# Side-chain substitutions in a minibinder against an Ap4A hydrolase

A loop histidine with hydrophobic neighbours marks this site on the target, a diadenosine tetraphosphate (Ap4A) HIT family hydrolase from Actinomycetes. The binder is a helical miniprotein of 67 residues. All structures and outcomes here come from computational modelling and scoring of the interface, not from experiments.

Target sequence: MALYTLLSVNVTGCLGCDLLAGRRELPGGVLHETTAWVVNHVVGPMNLGTLIVGPREHVVAMAELDDTAAAELGPLLRDAARVVETLCRPEQTYVCMWSHGRDARKHLHIAVQPVTAEVRARYGGLRSEQLQARMLADGDEPDVTEVERFCERARELFREITATPPGPVRRIKDDPGHDQPDTP

Starting binder: SKLSEEELKELLKFFEELLKKDKDKFIEVINKFMDNHPEEGDQFVNFVLESEDASSVMKSFVYFIFN

A model of the two together, with the target as the first chain:
Amino acid sequence: MALYTLLSVNVTGCLGCDLLAGRRELPGGVLHETTAWVVNHVVGPMNLGTLIVGPREHVVAMAELDDTAAAELGPLLRDAARVVETLCRPEQTYVCMWSHGRDARKHLHIAVQPVTAEVRARYGGLRSEQLQARMLADGDEPDVTEVERFCERARELFREITATPPGPVRRIKDDPGHDQPDTP
Amino acid sequence: SKLSEEELKELLKFFEELLKKDKDKFIEVINKFMDNHPEEGDQFVNFVLESEDASSVMKSFVYFIFN
């Protein structure tokens, strides 16, 4: 592999890179950034509240993450899931990276997706990948105005969470503060 | 072996028509294609993502499921 292929910082024609460079519209804008990562709302036919966590650099595979990116990812995915669960109150949060192809033009991306009762009823199947495939094949995109409003709330919540991390893990499936054995 | 540009265009037309006709069958057939023909699958994914003719639904499906 020639070195110049690995030096590309931003690849025109790659959706992730195009969104980061402003070559494609990103409804709701950037929700949160770290040194190595950017979080935004999904562009495409996935349900409202689905977040994409992607590296700032054009990275194709998990094994290519540098130490900074790797160290940041765990806390970032946890925080993204907390934002999604607070705002969407899903039955479950899917955190998925599907990777196929060997082309250098792919851009690593991780979806953090709220699966609500409504989403499960509409698209549910035997397995979680069936739900996502059915949703994508249906092609129903969230309303842009709703995405923009969600993103403003999500951005604010990211600031709050990262400034004052929550205490020990709590059950989020039910509203915090409910009388459940494992919830305060 | 590689698919020609014309073969890729024909494959796109096939999958776009199937997607419109029967979404569950589309999912079944495209998954089988990708499983059985990984090199041609990689070509198809890149072709779709760069294509002016591919529907936004097809691009999104390919991007999120196979990219």
């Amino acid at each position: 592999m020639a070195l110049y292929t690995l030096l590309s910082v931003n690849v025109t024609g790659c959706l992730g890179c195009d969104l980061l460079a402003g070559r494609r519209e990103l409804p709701g804008g950037v929700l949160h950034e770290t040194t190595a990562w950017v979080v935004n709302h999904v562009v495409g036919p996935m349900n409202l509240g689905t977040l994409i966590v992607g590296p700032r650099e054009h990275v194709v595979a998990m094994a290519e993450l540098d130490d900074t990116a790797a160290a940041e990812l765990g806390p970032l995915l946890r925080d993204a899931a907390r934002v999604v669960e607070t705002l969407c109150r899903p039955e479950q949060t899917y955190v998925c990276m599907w990777s196929h192809g060997r082309d250098a033009r792919k851009h690593l991306h991780i979806a953090v997706q709220p699966v609500t009762a409504e989403v499960r009823a509409r698209y549910g199947g035997l397995r979680s990948e069936q739900l996502q495939a059915r949703m994508l094949a249906d092609g129903d995109e969230p309303d842009v105005t709703e995405v923009e409003r969600f993103c403003e709330r999500a951005r604010e919540l990211f600031r709050e969470i990262t400034a004052t991390p929550p205490g020990p893990v709590r059950r989020i499936k039910d509203d915090p503060g409910h009388d459940q054995p494992d919830t305060p | 072996s590689k698919l020609s540009e014309e073969e890729l265009k024909e494959l796109l037309k096939f999958f776009e028509e199937l997607l419109k006709k029967d979404k569950d069958k589309f999912i079944e057939v495209i998954n089988k294609f990708m499983d059985n023909h990984p090199e041609e699958g990689d070509q198809f994914v890149n072709f779709v993502l760069e294509s002016e003719d591919a529907s936004s639904v097809m691009k999104s499906f390919v991007y999120f499921i196979f990219n």

At the outset, the binder's fourth helix lies against that histidine, His109, and against target Ala133, Leu136 and Ala137. Its second helix meets target Arg134, and its third reaches the target loop around Arg105. Each variant changes the binder and is compared with the best design so far, initially the starting sequence.

## Ile27→Thr and Ile65→Leu

Ile27, in the second helix, rests against target Ala133, Arg134 and Ala137, while Ile65, in the fourth, touches target Ala133 and Leu136. The variant comes out far behind in the prediction and has no reliable binding pose. Either substitution could disturb packing against the target helix, and their effects cannot be separated.

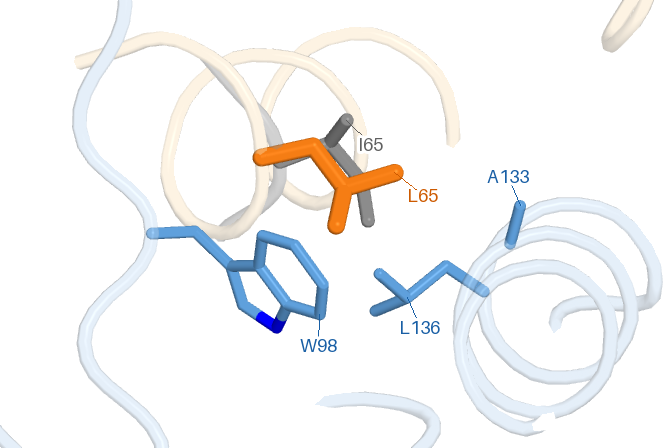
Ile65→Leu near target Trp98, Ala133 and Leu136, with the old side chain gray, the new one orange and target residues blue. Only one of the repeated predictions is pictured each time, with dashes for its possible hydrogen bonds; the description keeps to bonds found in a majority of the models.

## Lys23→Pro and Asn67→His

Lys23, in the second helix, contacts target Ala137 and Asp138, and the terminal Asn67 contacts target Lys106. The prediction puts this pair behind, with the binder's placement uncertain. Proline lacks a backbone NH and may unsettle the helix, although the histidine could also contribute.

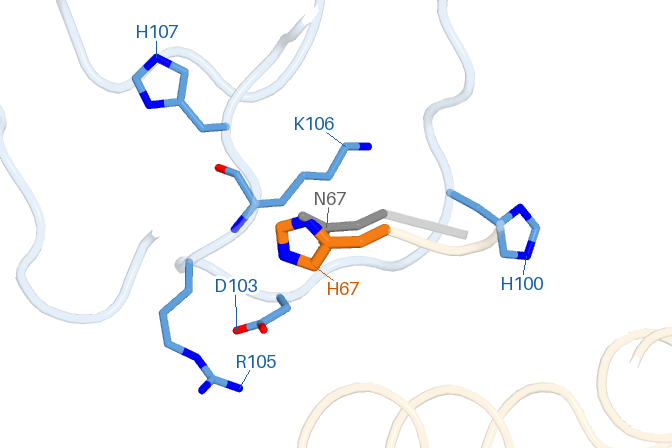
Asn67→His beside target His100, Asp103, Arg105, Lys106 and His107.

## Asp24→Arg

Asp24 forms a salt bridge from the second helix to target Arg134. Reversing its charge leaves the variant far behind in the prediction. No dependable pose emerges, plausibly because an attractive pair has become two positive charges facing each other.

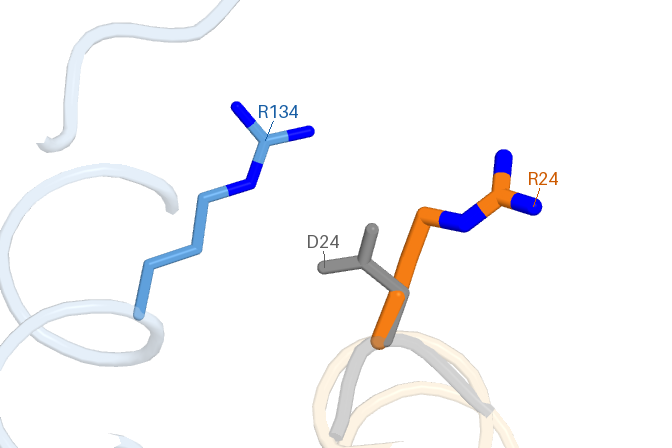
Asp24→Arg beside target Arg134, with the variant overlaid on the earlier design's pose.

## Phe64→Val

Phe64, in the fourth helix, sits among target Val42, Ile52, His109 and Leu136. Valine comes out behind, and the model cannot place the binder with confidence. A short, branched side chain probably cannot fill this largely hydrophobic pocket as a ring does.

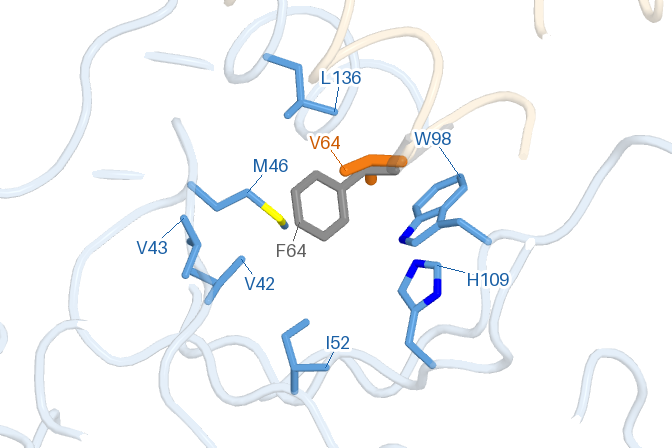
Phe64→Val among target residues including Val42, Ile52, His109 and Leu136.

## Phe26→Trp

Phe26, in the second helix, only grazes target Ala137. With tryptophan there, the design falls far behind in the prediction and lacks a convincing pose. So slight a contact does not explain the loss, though the larger ring might disrupt the binder's own packing.

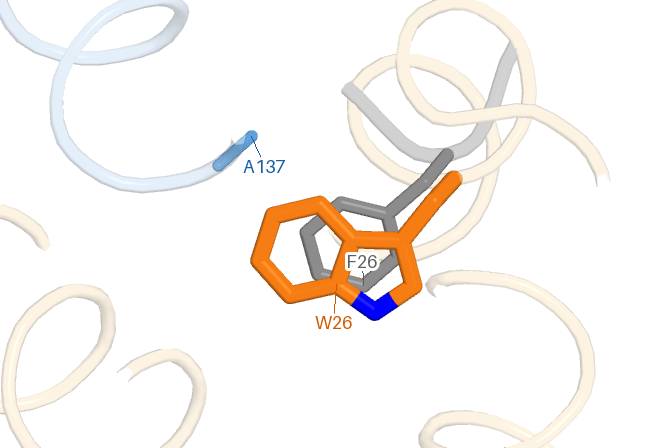
Phe26→Trp near target Ala137.

## Ser60→Tyr

Ser60, in the fourth helix, lies against target Pro45. This variant comes out far ahead in the prediction and becomes the best design so far, so Tyr60 is carried forward.

The tyrosine keeps the proline contact, spreads across target Leu15, Val43 and Gly44, and hydrogen-bonds to target Arg24. Its broad ring and polar tip appear to suit a surface that serine is too short to cover. Binder Asn46 meanwhile loses its packing against target Asp103.

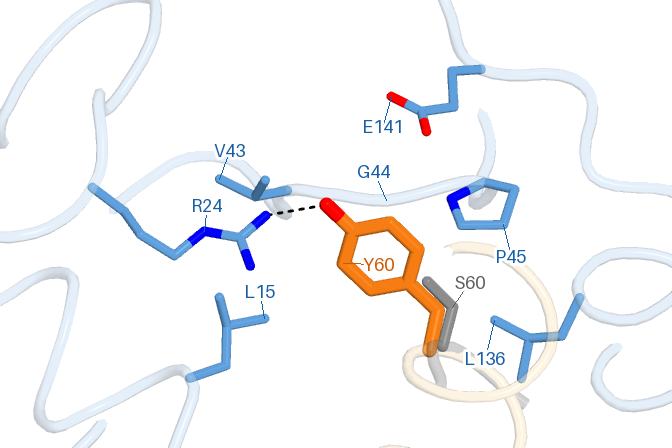
Ser60→Tyr with target Leu15, Arg24, Val43, Gly44 and Pro45.

## Phe66→Val

Phe66, at the end of the fourth helix, leans on target His100. The substitution lands far behind the Tyr60 design in the prediction. Valine scarcely reaches the histidine, suggesting that the ring's surface matters. A new hydrogen bond from binder Asn46 to target Arg105 does not compensate.

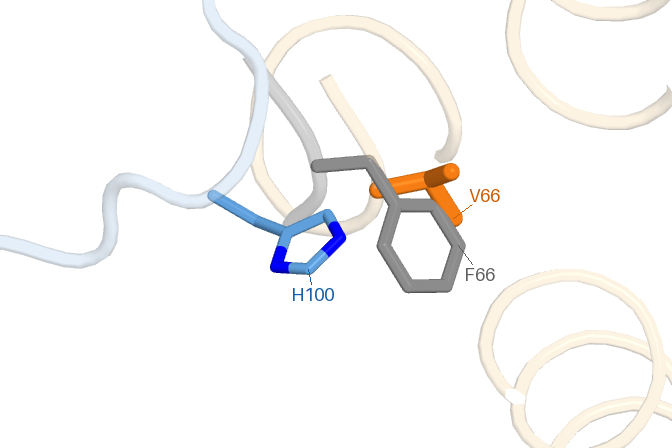
Phe66→Val beside target His100.

## Lys23→Ile and Phe61→Trp

Lys23 touches target Ala137 and Asp138, and Phe61, in the fourth helix, covers target Ala133, Leu136 and Ala137. Together the substitutions come out far behind in the prediction.

Both new residues keep those partners, and Trp61 adds a hydrogen bond to the backbone of target Ala133, while binder Ile27 loses target Ala137. Crowding by tryptophan is possible, but the contacts neither explain so large a drop nor identify the substitution responsible.

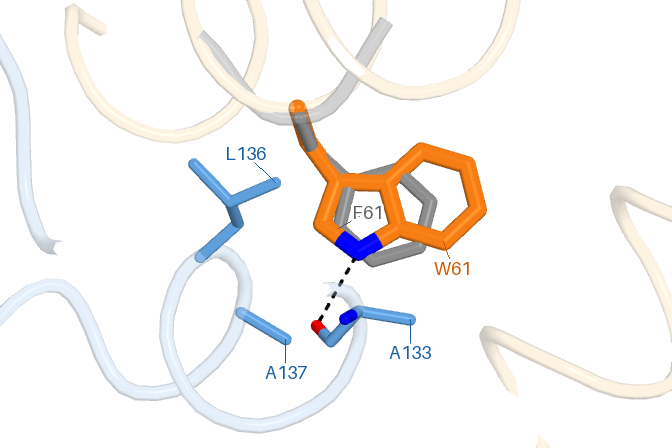
Phe61→Trp against target Ala133, Leu136 and Ala137.

## Leu49→Phe

In the best design so far, Leu49 of the third helix contacts target Gly13. Phenylalanine comes out behind in the prediction. It makes no consistent target contact, so the rigid ring may fit this spot less readily than leucine.

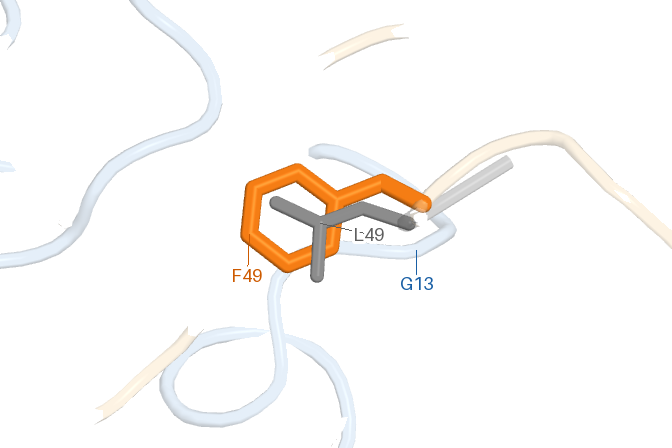
Leu49→Phe near target Gly13.

## Tyr63→Thr

Tyr63, in the fourth helix, rests on target Cys14, Leu15 and His109 and hydrogen-bonds to the backbone of target Gly16. The prediction places threonine behind. It merely brushes Leu15 and His109 and loses the hydrogen bond, probably because its hydroxyl sits on too short a side chain.

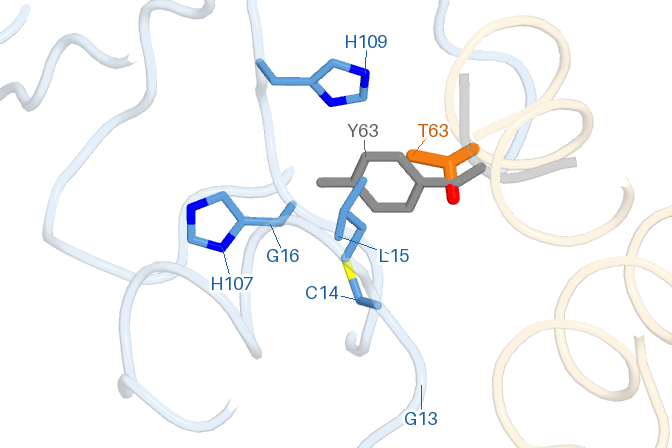
Tyr63→Thr with target Cys14, Leu15, Gly16 and His109.

## Tyr60→Asp and Asn67→His

Tyr60 covers target Leu15 and Val43 through Pro45 and bonds to target Arg24, while Asn67 touches target Lys106. This variant ends up far behind in the prediction.

Asp60 sits near the like charge of target Glu141, and the pose shifts. His67 gains backbone hydrogen bonds with target Asp103 and Lys106, as does binder Phe66 with target Arg102. However, binder Asn46, Glu50 and Tyr63 lose their polar links to target Asp103, Arg105 and Gly16, respectively. Repulsion and lost ring packing are plausible causes, though neither substitution is tested alone.

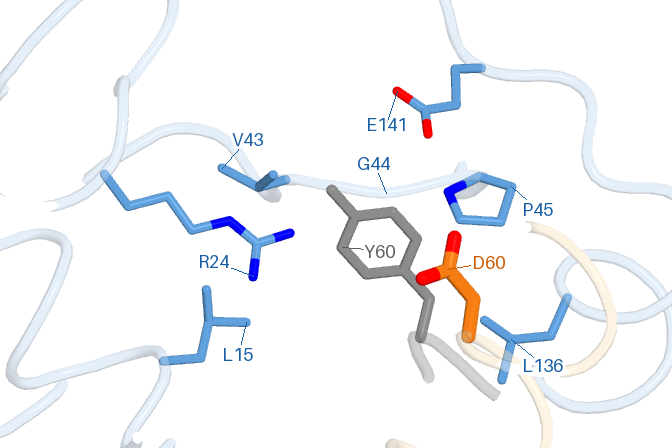
Tyr60→Asp near target Leu15, Arg24, Pro45 and Glu141.

## Asn67→Gly

Asn67 ends the binder chain against target Lys106. Glycine comes out ahead in the prediction and joins Tyr60 in the best design so far.

Gly67 makes only glancing contact with target Trp98, Ser99, His100, Lys106 and His109, but binder Tyr63 gains a backbone hydrogen bond to His109. Removing the terminal side chain may let the neighbouring helix settle more comfortably.

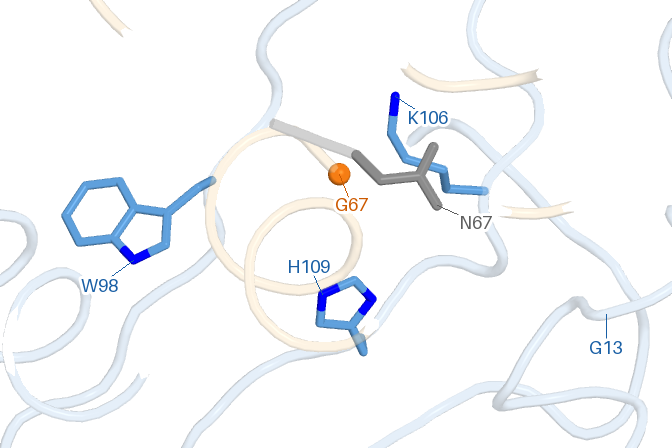
Asn67→Gly near target Gly13, Trp98, Lys106 and His109.

## Tyr60→Ala

Tyr60 still spans target Leu15, Val43, Gly44 and Pro45 and bonds to target Arg24. Alanine puts the design far behind in the prediction.

Of those contacts only Pro45 remains. Binder Tyr63 also loses its bond to target Gly16, although binder Pro38 picks up target Arg102. As with serine, a small side chain seems to leave too much of this patch uncovered.

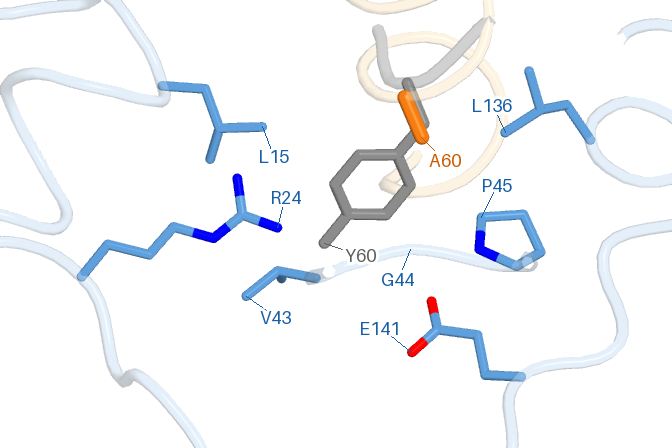
Tyr60→Ala with target Leu15, Arg24, Val43, Gly44 and Pro45.

## Asp35→Ser

Asp35, in the second helix, has no persistent partner on the target. The variant comes out about level in the prediction and is not carried forward. Serine finds no partner either, which fits a position contributing little to the interface.

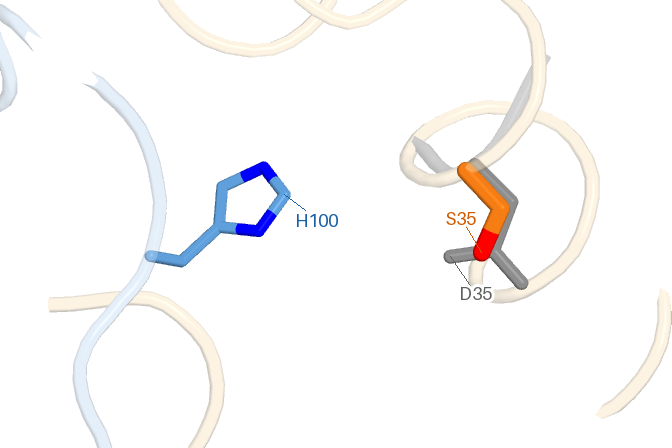
Asp35→Ser shown with target His100.

## Tyr63→Arg

Tyr63 now lies against target Leu15 and His109, with hydrogen bonds involving target Gly16, His107 and His109. Arginine falls behind in the prediction.

It retains only Leu15, which binder Tyr60 stops touching. Binder Phe64 also trades target Val42 and His109 for Trp98, Ala111 and Gln132. Length alone seems insufficient at position 63, where the tyrosine ring may help seat its neighbours.

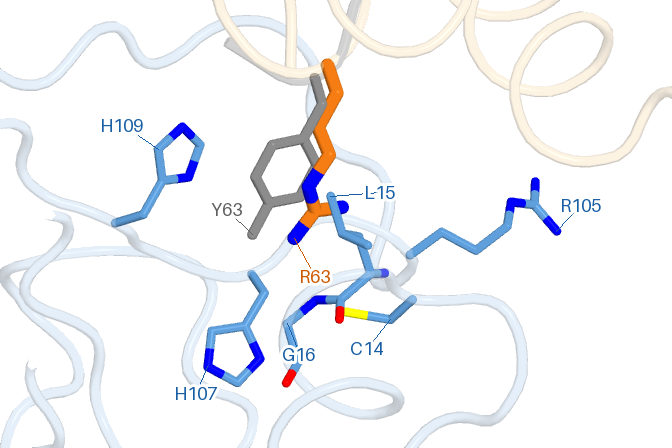
Tyr63→Arg near target Leu15, Gly16, His107 and His109.

## Ser56→Gln and Phe64→Tyr

Ser56, in the fourth helix, makes no stable target contact, whereas Phe64 nestles among target Leu15, Val42, Met46, Ile52, His109 and Leu136. The pair comes out ahead in the prediction, and both substitutions enter the best design so far.

Tyr64 keeps those pocket contacts, adds target Val43 and hydrogen-bonds to its backbone. Gln56 lightly touches target Arg24, and binder Glu50 gains packing against target Arg105. A hydroxyl finding a backbone partner within the pocket is an appealing explanation, but no variant isolates it from Gln56.

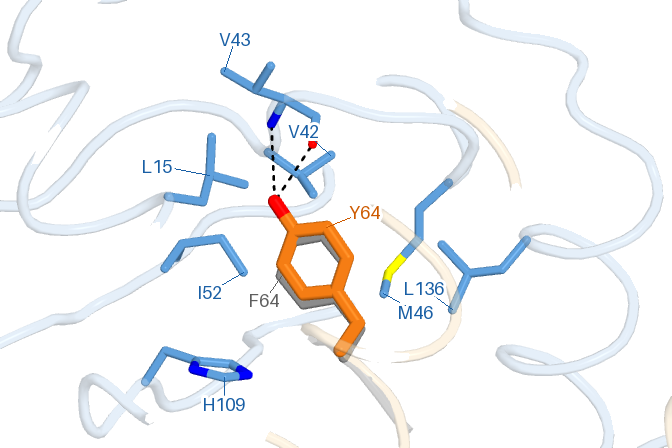
Phe64→Tyr among target Leu15, Val42, Val43, Met46, Ile52, His109 and Leu136.

## Leu19→Tyr

Leu19, in the first helix, touches target Ala137. The prediction has tyrosine behind. It keeps that contact and adds a hydrogen bond to the alanine's backbone, but binder Phe61 loses its own contact with Ala137. The two rings may compete for a small surface.

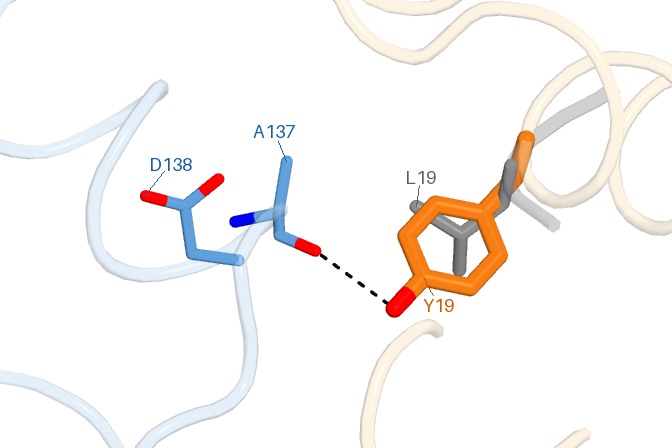
Leu19→Tyr beside target Ala137 and Asp138.

## Asp42→Glu and Tyr64→Glu

Asp42, in the third helix, now just skims target Gly101, while Tyr64 fills the pocket and bonds to the backbone of target Val43. This variant comes out far behind in the prediction.

Glu42 has no lasting target contact. Glu64 hydrogen-bonds with target Lys106 and His109 but keeps packing only against His109 and Leu136. Binder Asn46 and Tyr63 gain hydrogen bonds, while Asn46, Tyr60 and Ile65 each lose some packing. Replacing a ring with a charge in a hydrophobic pocket is likely costly, though Glu42 may contribute.

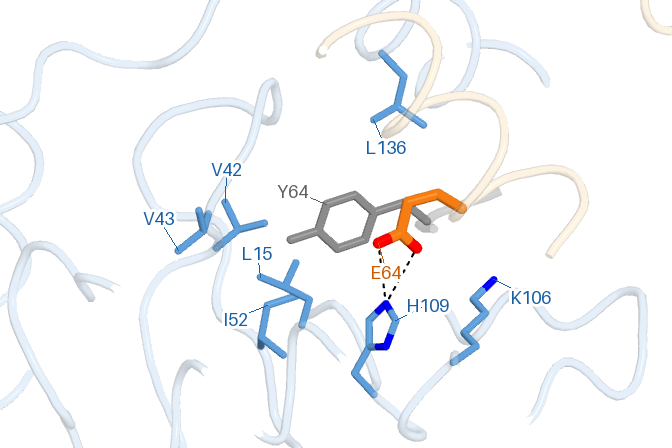
Tyr64→Glu near target Val43, Ile52, Lys106, His109 and Leu136.

## The design with Ser56→Gln, Ser60→Tyr, Phe64→Tyr and Asn67→Gly

The best design overall carries these four substitutions. It comes out far ahead of the start in the prediction, with a confidently modelled interface.

Final binder: SKLSEEELKELLKFFEELLKKDKDKFIEVINKFMDNHPEEGDQFVNFVLESEDASQVMKYFVYYIFG

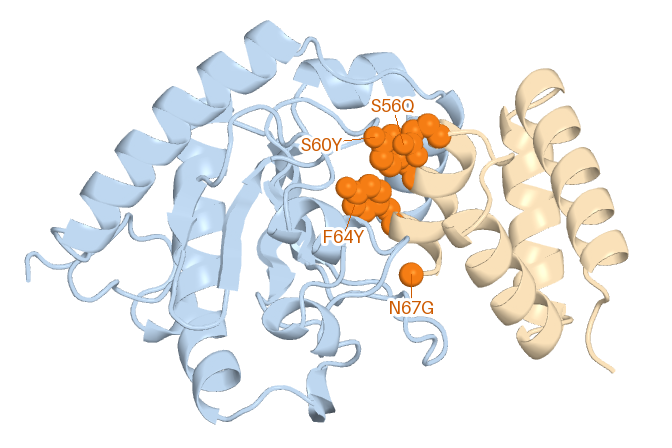
The whole final complex, with the target pale blue, the binder pale orange and side chains that differ from the start as orange spheres.

## What this target wants from a binder

The predictions favor an aromatic face on the binder's fourth helix. The clearest case is Tyr60, which covers the target surface around Pro45 and reaches target Arg24. Position 63 favors tyrosine against target Leu15 and His109, and position 66 favors phenylalanine over valine against target His100. Position 64 suits a ring in the hydrophobic pocket, with tyrosine ahead when accompanied by Gln56. At the terminus, glycine is preferred to asparagine.

Around that face, the predictions favor keeping binder Asp24 opposite target Arg134. Binder Leu19, Ile27, Val57, Phe61 and Ile65 supply hydrophobic packing along the target helix bearing Ala133 and Ala137, while binder Asn46 and Glu50 make polar links to target Asp103 and Arg105. Most of these supporting roles rest on modelled contacts rather than isolated substitutions.

The predictions argue against small or charged replacements for the interface rings, a positive charge facing target Arg134, and larger side chains at binder positions 19, 26 and 49. They also suggest that a new hydrogen bond is a poor trade when it costs existing packing.